Side-chain changes in a minibinder against hypoxanthine phosphoribosyltransferase

The starting design is a 65-residue helical minibinder that lies across strands, loops and short stretches of helix on hypoxanthine phosphoribosyltransferase from Cytophagales. All structures and outcomes here are model-based predictions, untested by experiment.

Target sequence: MESSTRLLIQDKYFVPYLSEQQMRQRVQELGKQIATDYADKKPLLLCILNGSFIFAADLVRSMDTVCQVSFLKYSSYIKDKSSNQAKDLLGIQGLNENLKDRHLIVVEDIVDTGTTMDKLLKELDSHKPASIEIATCLFKPSALKFNISPKYVAFSIPNHFVIGYGLDYDNYGRHLSGIYICDEDE

Starting binder sequence: SRPRRITDEMLDDPEKGGKFARGVVKRLPGSPEAMSDAELAAFVKRESPGFDADQLARVVRYIRQ

Predicted starting complex, target first:
Amino acid sequence: MESSTRLLIQDKYFVPYLSEQQMRQRVQELGKQIATDYADKKPLLLCILNGSFIFAADLVRSMDTVCQVSFLKYSSYIKDKSSNQAKDLLGIQGLNENLKDRHLIVVEDIVDTGTTMDKLLKELDSHKPASIEIATCLFKPSALKFNISPKYVAFSIPNHFVIGYGLDYDNYGRHLSGIYICDEDE
Amino acid sequence: SRPRRITDEMLDDPEKGGKFARGVVKRLPGSPEAMSDAELAAFVKRESPGFDADQLARVVRYIRQ
Repeated sequence: MESSTRLLIQDKYFVPYLSEQQMRQRVQELGKQIATDYADKKPLLLCILNGSFIFAADLVRSMDTVCQVSFLKYSSYIKDKSSNQAKDLLGIQGLNENLKDRHLIVVEDIVDTGTTMDKLLKELDSHKPASIEIATCLFKPSALKFNISPKYVAFSIPNHFVIGYGLDYDNYGRHLSGIYICDEDE
Repeated sequence: SRPRRITDEMLDDPEKGGKFARGVVKRLPGSPEAMSDAELAAFVKRESPGFDADQLARVVRYIRQ
């Protein structure tokens, strides 16, 4: 079914880009692949709120292996140049599991510049896990600024602003069943 | 269009195109040497449905390098 109707959210128009069916098919494929790759490893999925909540739920339901799931928020900090002070605001919130010697899969809605992911991976590595891999619903390879290579990617997309399937504009649009692209890029 | 223009710039740059291809290789279900060009292109198309045939061929060439 082709949709020609634009959605107006705040000051921006969005058009369909990836359908619900495309999302479902790809997430099922990834879930199967992860289950195969992590057989007998009992992975701990660290699902980053808020944006990953739909992708994470669908991904986990597509996995047929023993795993643990935790949803968390990660707050990062940037050194305050004007005060010459390093601020470490919080780190990982909502994590109750011991990470040592665990096989971790960080589940994200999108990896674009990789700035937040780079900081998170360094924080997780300090806890001495057995392994860390990234499963991301969306990846913007041309926007990437860090040496990060996600192991599991549902879709690689161009540098367009997108919403849906958990991704938002001003917290709106997360409920959409597919990915919508901002029409203003054309 | 704008999406293709941005992707073409990445693929035109050997450093960026090569990095993209190495990421693809990490995600392949097996060794790229054991896969045909058509199989590699199909995998890339599944991840990147917006790529046209020329862009897919360019990625496969990077993978083979």

The binder's first helix rests on target P141, S142 and P158 to H160. Its second follows the target from P141 to V153, while its third helix and the next loop meet target E29, F155 and S156.

Round 1. The E47P variant of the binder is predicted to engage the target far less strongly than the running best, here the starting design. Binder E47, in the third helix, forms a backbone hydrogen bond with target S156, whereas the variant has no reliable placement. Proline lacks an amide hydrogen and restricts the backbone, which may disrupt this pairing.

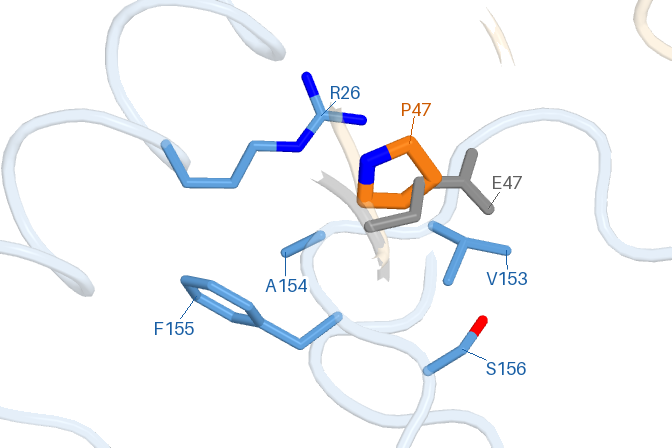
E47P near target V153, F155 and S156, with the old side chain gray, the new one orange and target residues blue. The close-ups each come from a single predicted structure, whose polar contacts are dashed; the text goes by what most predictions agree on, which may be fewer bonds.

Round 2. Within the binder, the K19Y/R27Q/E47L change greatly decreases predicted affinity. In the second helix, Y19 loses lysine's hydrogen bond to the backbone of target F146, and Q27 keeps a bond to target P150 but gives up arginine's packing on K151 and V153. Binder L47 retains the backbone pairing and lies against target V153. The losses plausibly outweigh the gains, though no single change can be blamed.

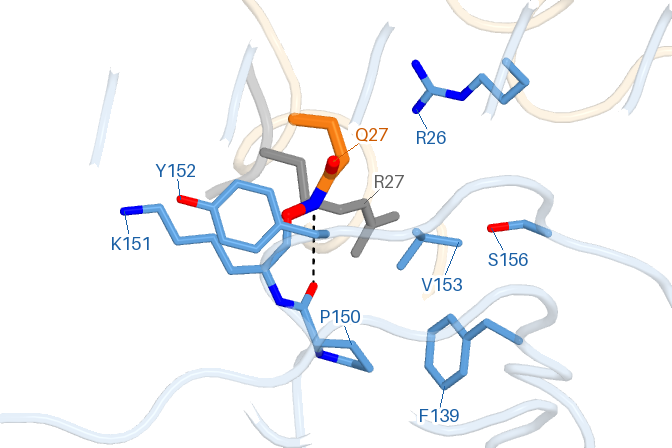
R27Q beside target P150, K151 and V153.

Round 3. Next to the running best, the G50P variant is expected to bind much worse. Binder G50, in a loop, only grazes target Y17, yet with proline no dependable pose emerges. So little contact cannot explain the loss; the loop may need a conformation open to glycine.

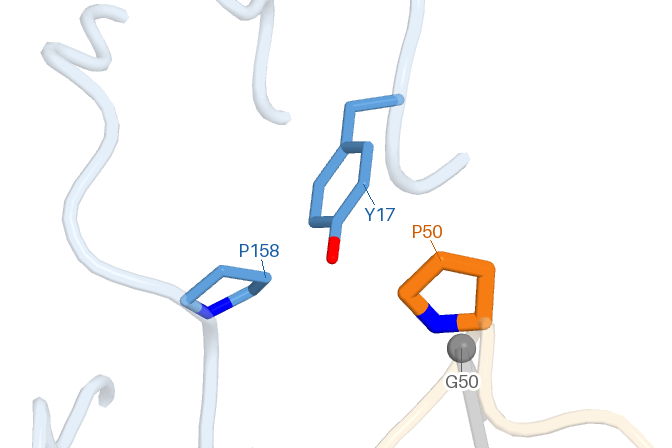
G50P near target Y17 and P158.

Round 4. The model predicts improved binding for K19R. The hydrogen bond from binder position 19 moves from the backbone of target F146 to that of L144. Arginine's longer reach and multiple donors probably suit the carbonyls of this loop. R19 is carried forward.

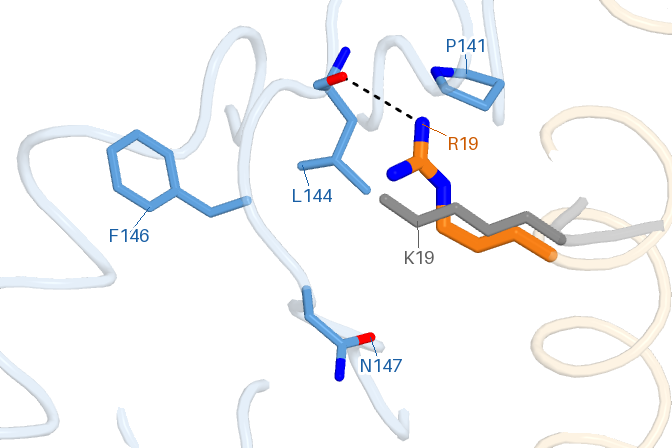
K19R among target P141, L144 and F146.

Round 5. The I6E/M10L/S48A variant engages the target more strongly than the running best in the model. In the first helix, E6 keeps isoleucine's contact with target N159 and adds hydrogen bonds to its backbone and to S142. Binder L10 covers target P141 and S142 as methionine did, and loop residue 48 still just brushes target S156. Binder R19, F20 and E47 gain packing, suggesting a closer overall fit. All three changes are kept, with the credit undivided.

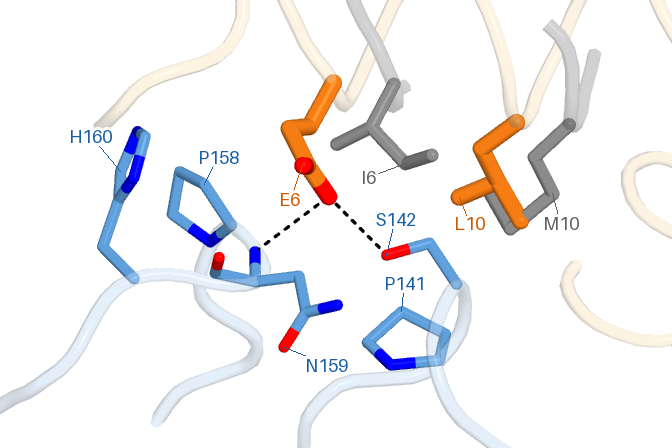
I6E/M10L beside target P141, S142 and N159.

Round 6. The E47Q change sharply lowers the binder's predicted affinity. Glutamate now packs against target V153, F155 and S156 and makes a further hydrogen bond to S156 besides the backbone pairing. Glutamine preserves only that pairing, and binder F20 also leaves target S156. Since the side chains are similar in size, the carboxylate itself appears to matter.

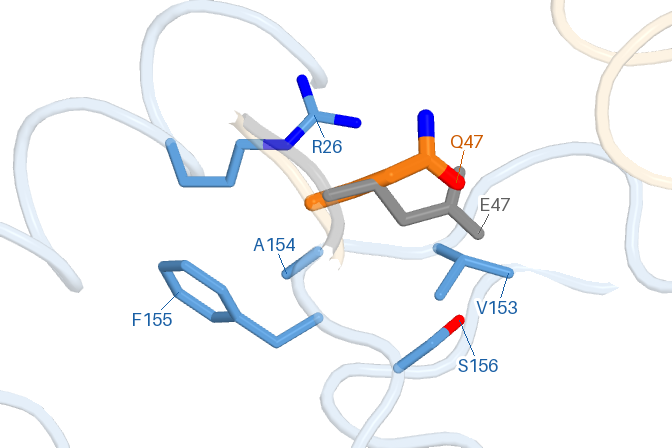
E47Q near target V153, F155 and S156.

Round 7. Compared with the running best, K26R is predicted to bind about equally well. At this second-helix position both residues form a salt bridge with target E133, hydrogen-bond to S149 and K151, and lean on K151. Either long cation seems to serve, and lysine stays.

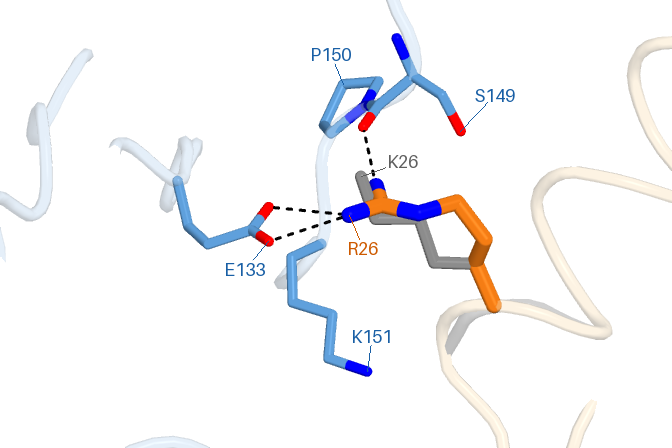
K26R beside target E133, S149 and K151.

Round 8. For R19K/K26A/A48S, the model gives severely impaired binding. Binder K19 returns from target L144 to F146, while A26 keeps only its backbone bond to target K151. Binder S48 remains marginal, and E47 loses packing on target S156. A new salt bridge from binder R2 to target E184 evidently does not compensate. Undoing the favorable arginine at 19 probably contributes.

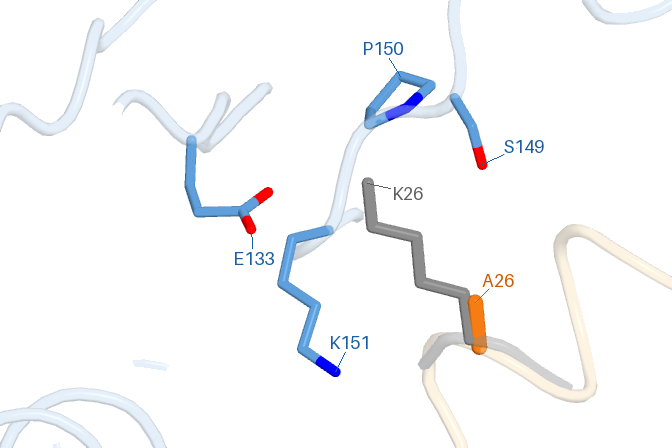
K26A beside target E133, S149 and K151.

Round 9. The L10F/R27D/R46L variant is expected to engage the target far more weakly than the running best. It has no trustworthy pose, so only the old contacts offer clues. Binder L10 rests on target P141 and S142, and R27 bonds to the target P150 backbone while lying along K151 to V153, a role ill-suited to a short, negative aspartate. Replacing binder R46 removes a like charge near target R26, but any benefit is hidden.

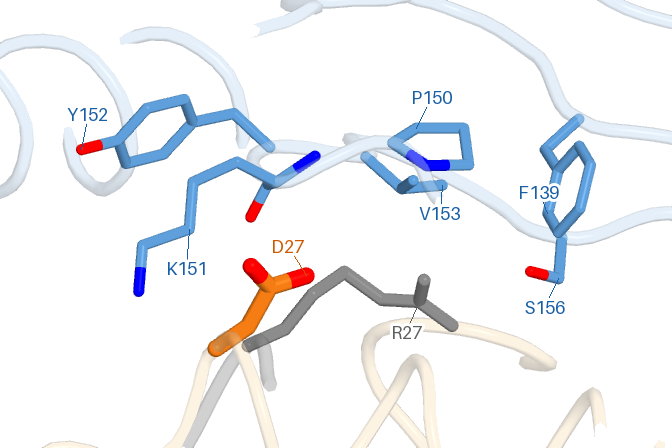
R27D near target P150, K151 and V153, with the variant laid onto the earlier pose.

Round 10. In the binder, P29L/E47D/P49E causes a large fall in computed affinity. No credible placement is found. Binder P29 scarcely reaches target Q33, but E47 and loop residue P49 both contact target F155. Aspartate may be too short to reproduce glutamate's contacts, and E49 would bring charge to an aromatic surface.

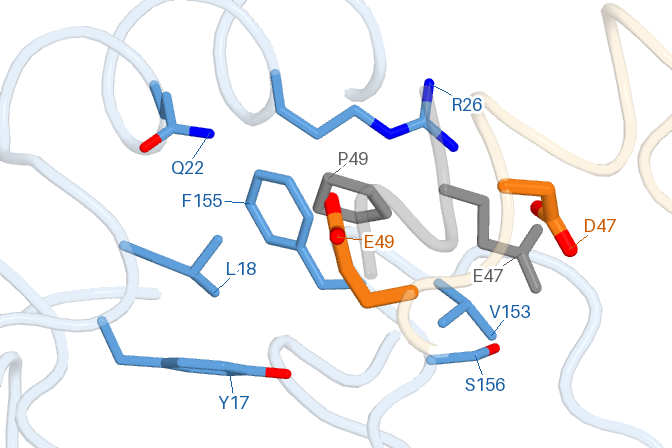
E47D/P49E near target V153, F155 and S156.

Round 11. Against the running best, E6A/L10E/P49Y is predicted to bind far worse. Its position on the target is unresolved. Alanine cannot make binder E6's side-chain bonds to target S142 and N159, E10 puts charge where leucine covered target P141, and tyrosine is much bulkier than the proline on target F155. Their separate effects are unknown.

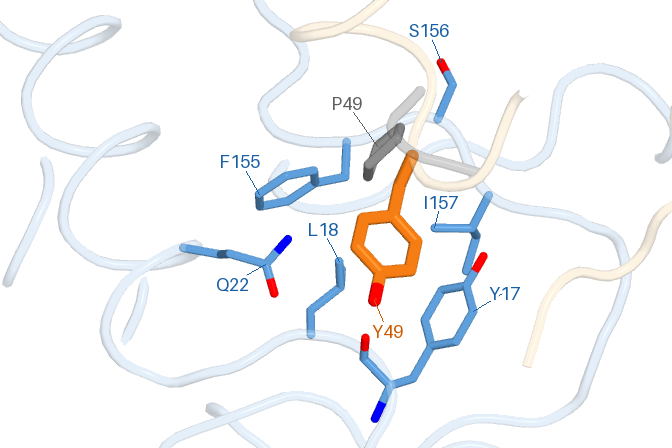
P49Y near target L18, Q22 and F155, with the variant laid onto the earlier pose.

Round 12. The prediction for R19M/K26A/A48Q is strongly impaired binding. Binder M19, lacking side-chain donors, loses target L144 and finds no lasting contact, while A26 again forfeits the bonds to target E133 and S149. Binder Q48 now packs on target S156, but E47 loses its packing and a hydrogen bond there, perhaps through crowding. Binder R27 also releases target P150.

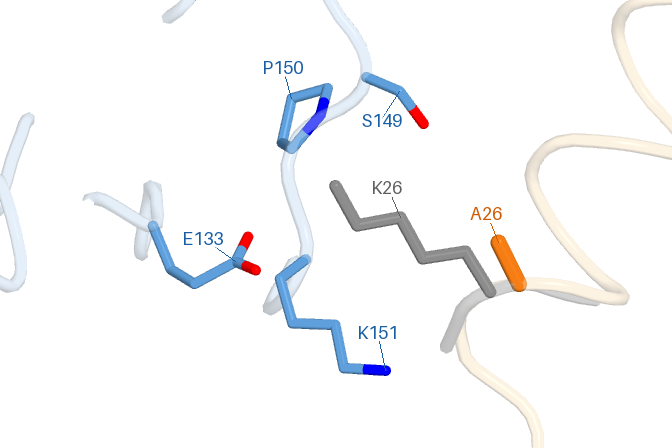
K26A next to target E133, S149 and K151.

Round 13. The E6P variant is modelled as engaging the target about as strongly as the running best. Proline exchanges glutamate's hydrogen bonds with target S142 and N159 for packing on P158. Those bonds therefore seem replaceable by nonpolar contact. The running best is unchanged.

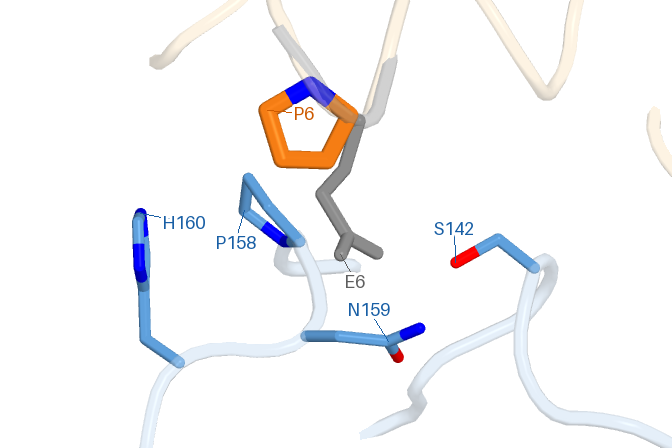
E6P among target S142, P158 and N159.

Round 14. Within the binder, E6I/L10M/V24F increases predicted affinity. Two starting residues return, but in a shifted pose: binder I6 trades glutamate's hydrogen bonds for packing on target P158, H160 and I181, and M10 moves from target P141 and S142 to P158. In the second helix, F24 reaches target S156, where valine had no steady partner. Binder R2 gains a salt bridge to target D183 and P3 meets target V15, while K26 loses its bonds to target E133 and S149, and R19 its packing on target L144. The new ring may encourage the shift, but it is not tested alone. All three changes are carried forward.

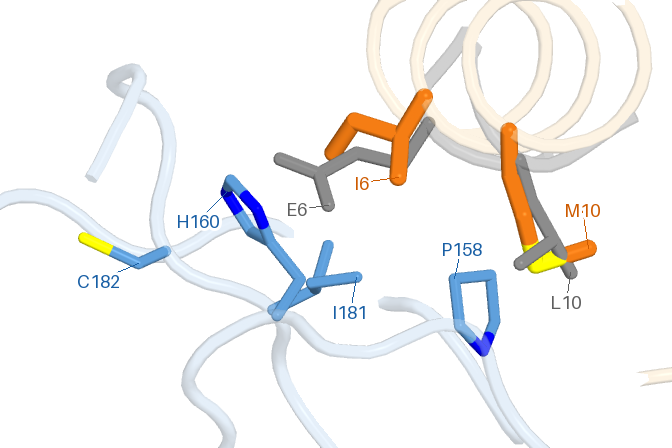
E6I/L10M near target P158, H160 and I181, with the old binder laid onto the new pose.

Round 15. Beside the running best, P3A is expected to bind about equally well. In the first helix, alanine keeps proline's contact with target Y17 but loses V15. Binder I6 and E47 shed some packing, while T7 meets target P158 and R27 gains hydrogen bonds to target P150 and S156. These effects may cancel, and proline is retained.

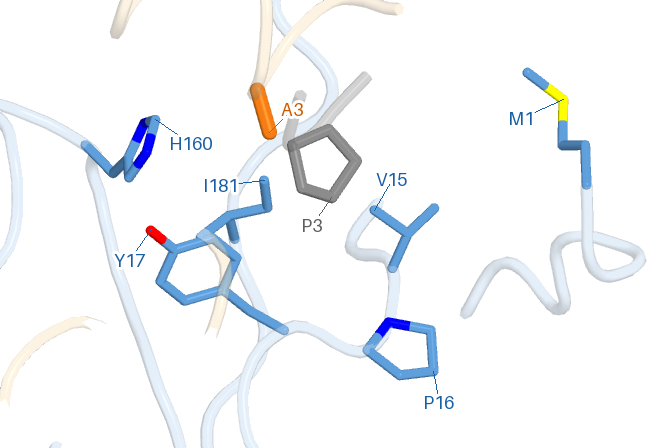
P3A beside target V15 and Y17.

Round 16. The model reports greatly impaired binding for E47M/P49I/F51L. The variant settles into no convincing pose. It removes binder E47's carboxylate near target S156 and the P49 ring fitted against target L18, Q22 and F155, whereas binder F51 had hardly touched target Y17. The glutamate is a likely factor, given the earlier single changes.

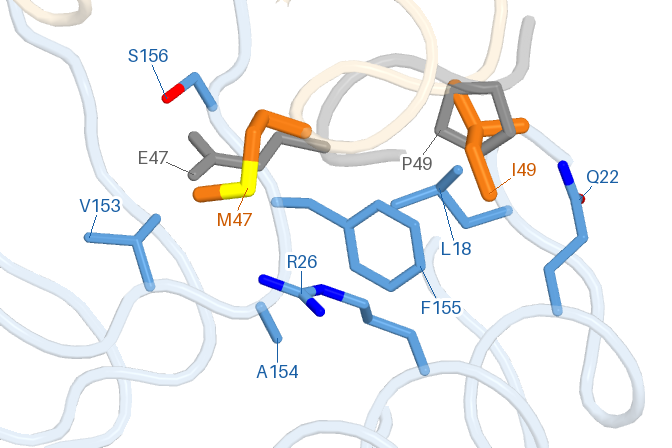
E47M/P49I near target L18, Q22, F155 and S156.

The best design overall comes from round 14. It differs from the start by K19R/V24F/S48A, has a confidently modelled interface and is predicted to bind far better.

Final binder sequence: SRPRRITDEMLDDPEKGGRFARGFVKRLPGSPEAMSDAELAAFVKREAPGFDADQLARVVRYIRQ

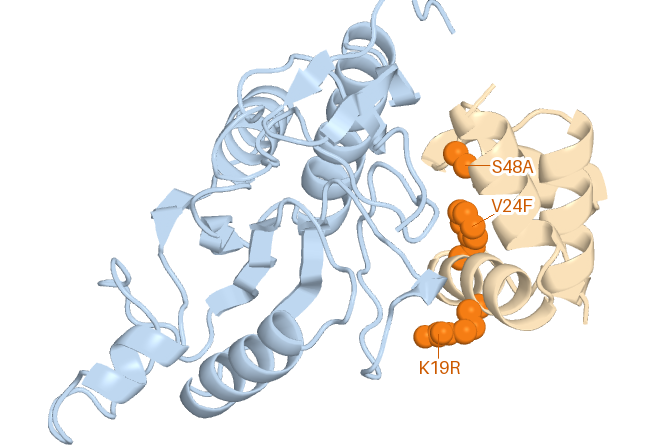
The final complex, with the target pale blue, the binder pale orange and side chains that differ from the start as orange spheres.

The predictions favor a binder centered on target V153 to P158. Glutamate at binder position 47 pairs with target S156 and packs on V153 and F155; every variant replacing it fares far worse, even with glutamine. Arginine is preferred over lysine at binder 19, donating to the backbone of target S142 and L144. Nonpolar binder residues supply much of the rest: I6 and M10 on target P158, F20 and F24 around target S156, and P49 against target L18, Q22 and F155. Binder R27 along target K151 and V153, and R2 beside acidic target D183 and D185, complete the site, although these assignments rest on contacts and combined changes.

Binder positions 3 and 6 tolerate some variation, and 26 accepts lysine or arginine in the earlier pose. The predictions argue against proline at binder 47 or 50 and, less conclusively, against removing the hydrogen-bond donors at 19, shortening 27 or replacing the proline at 49.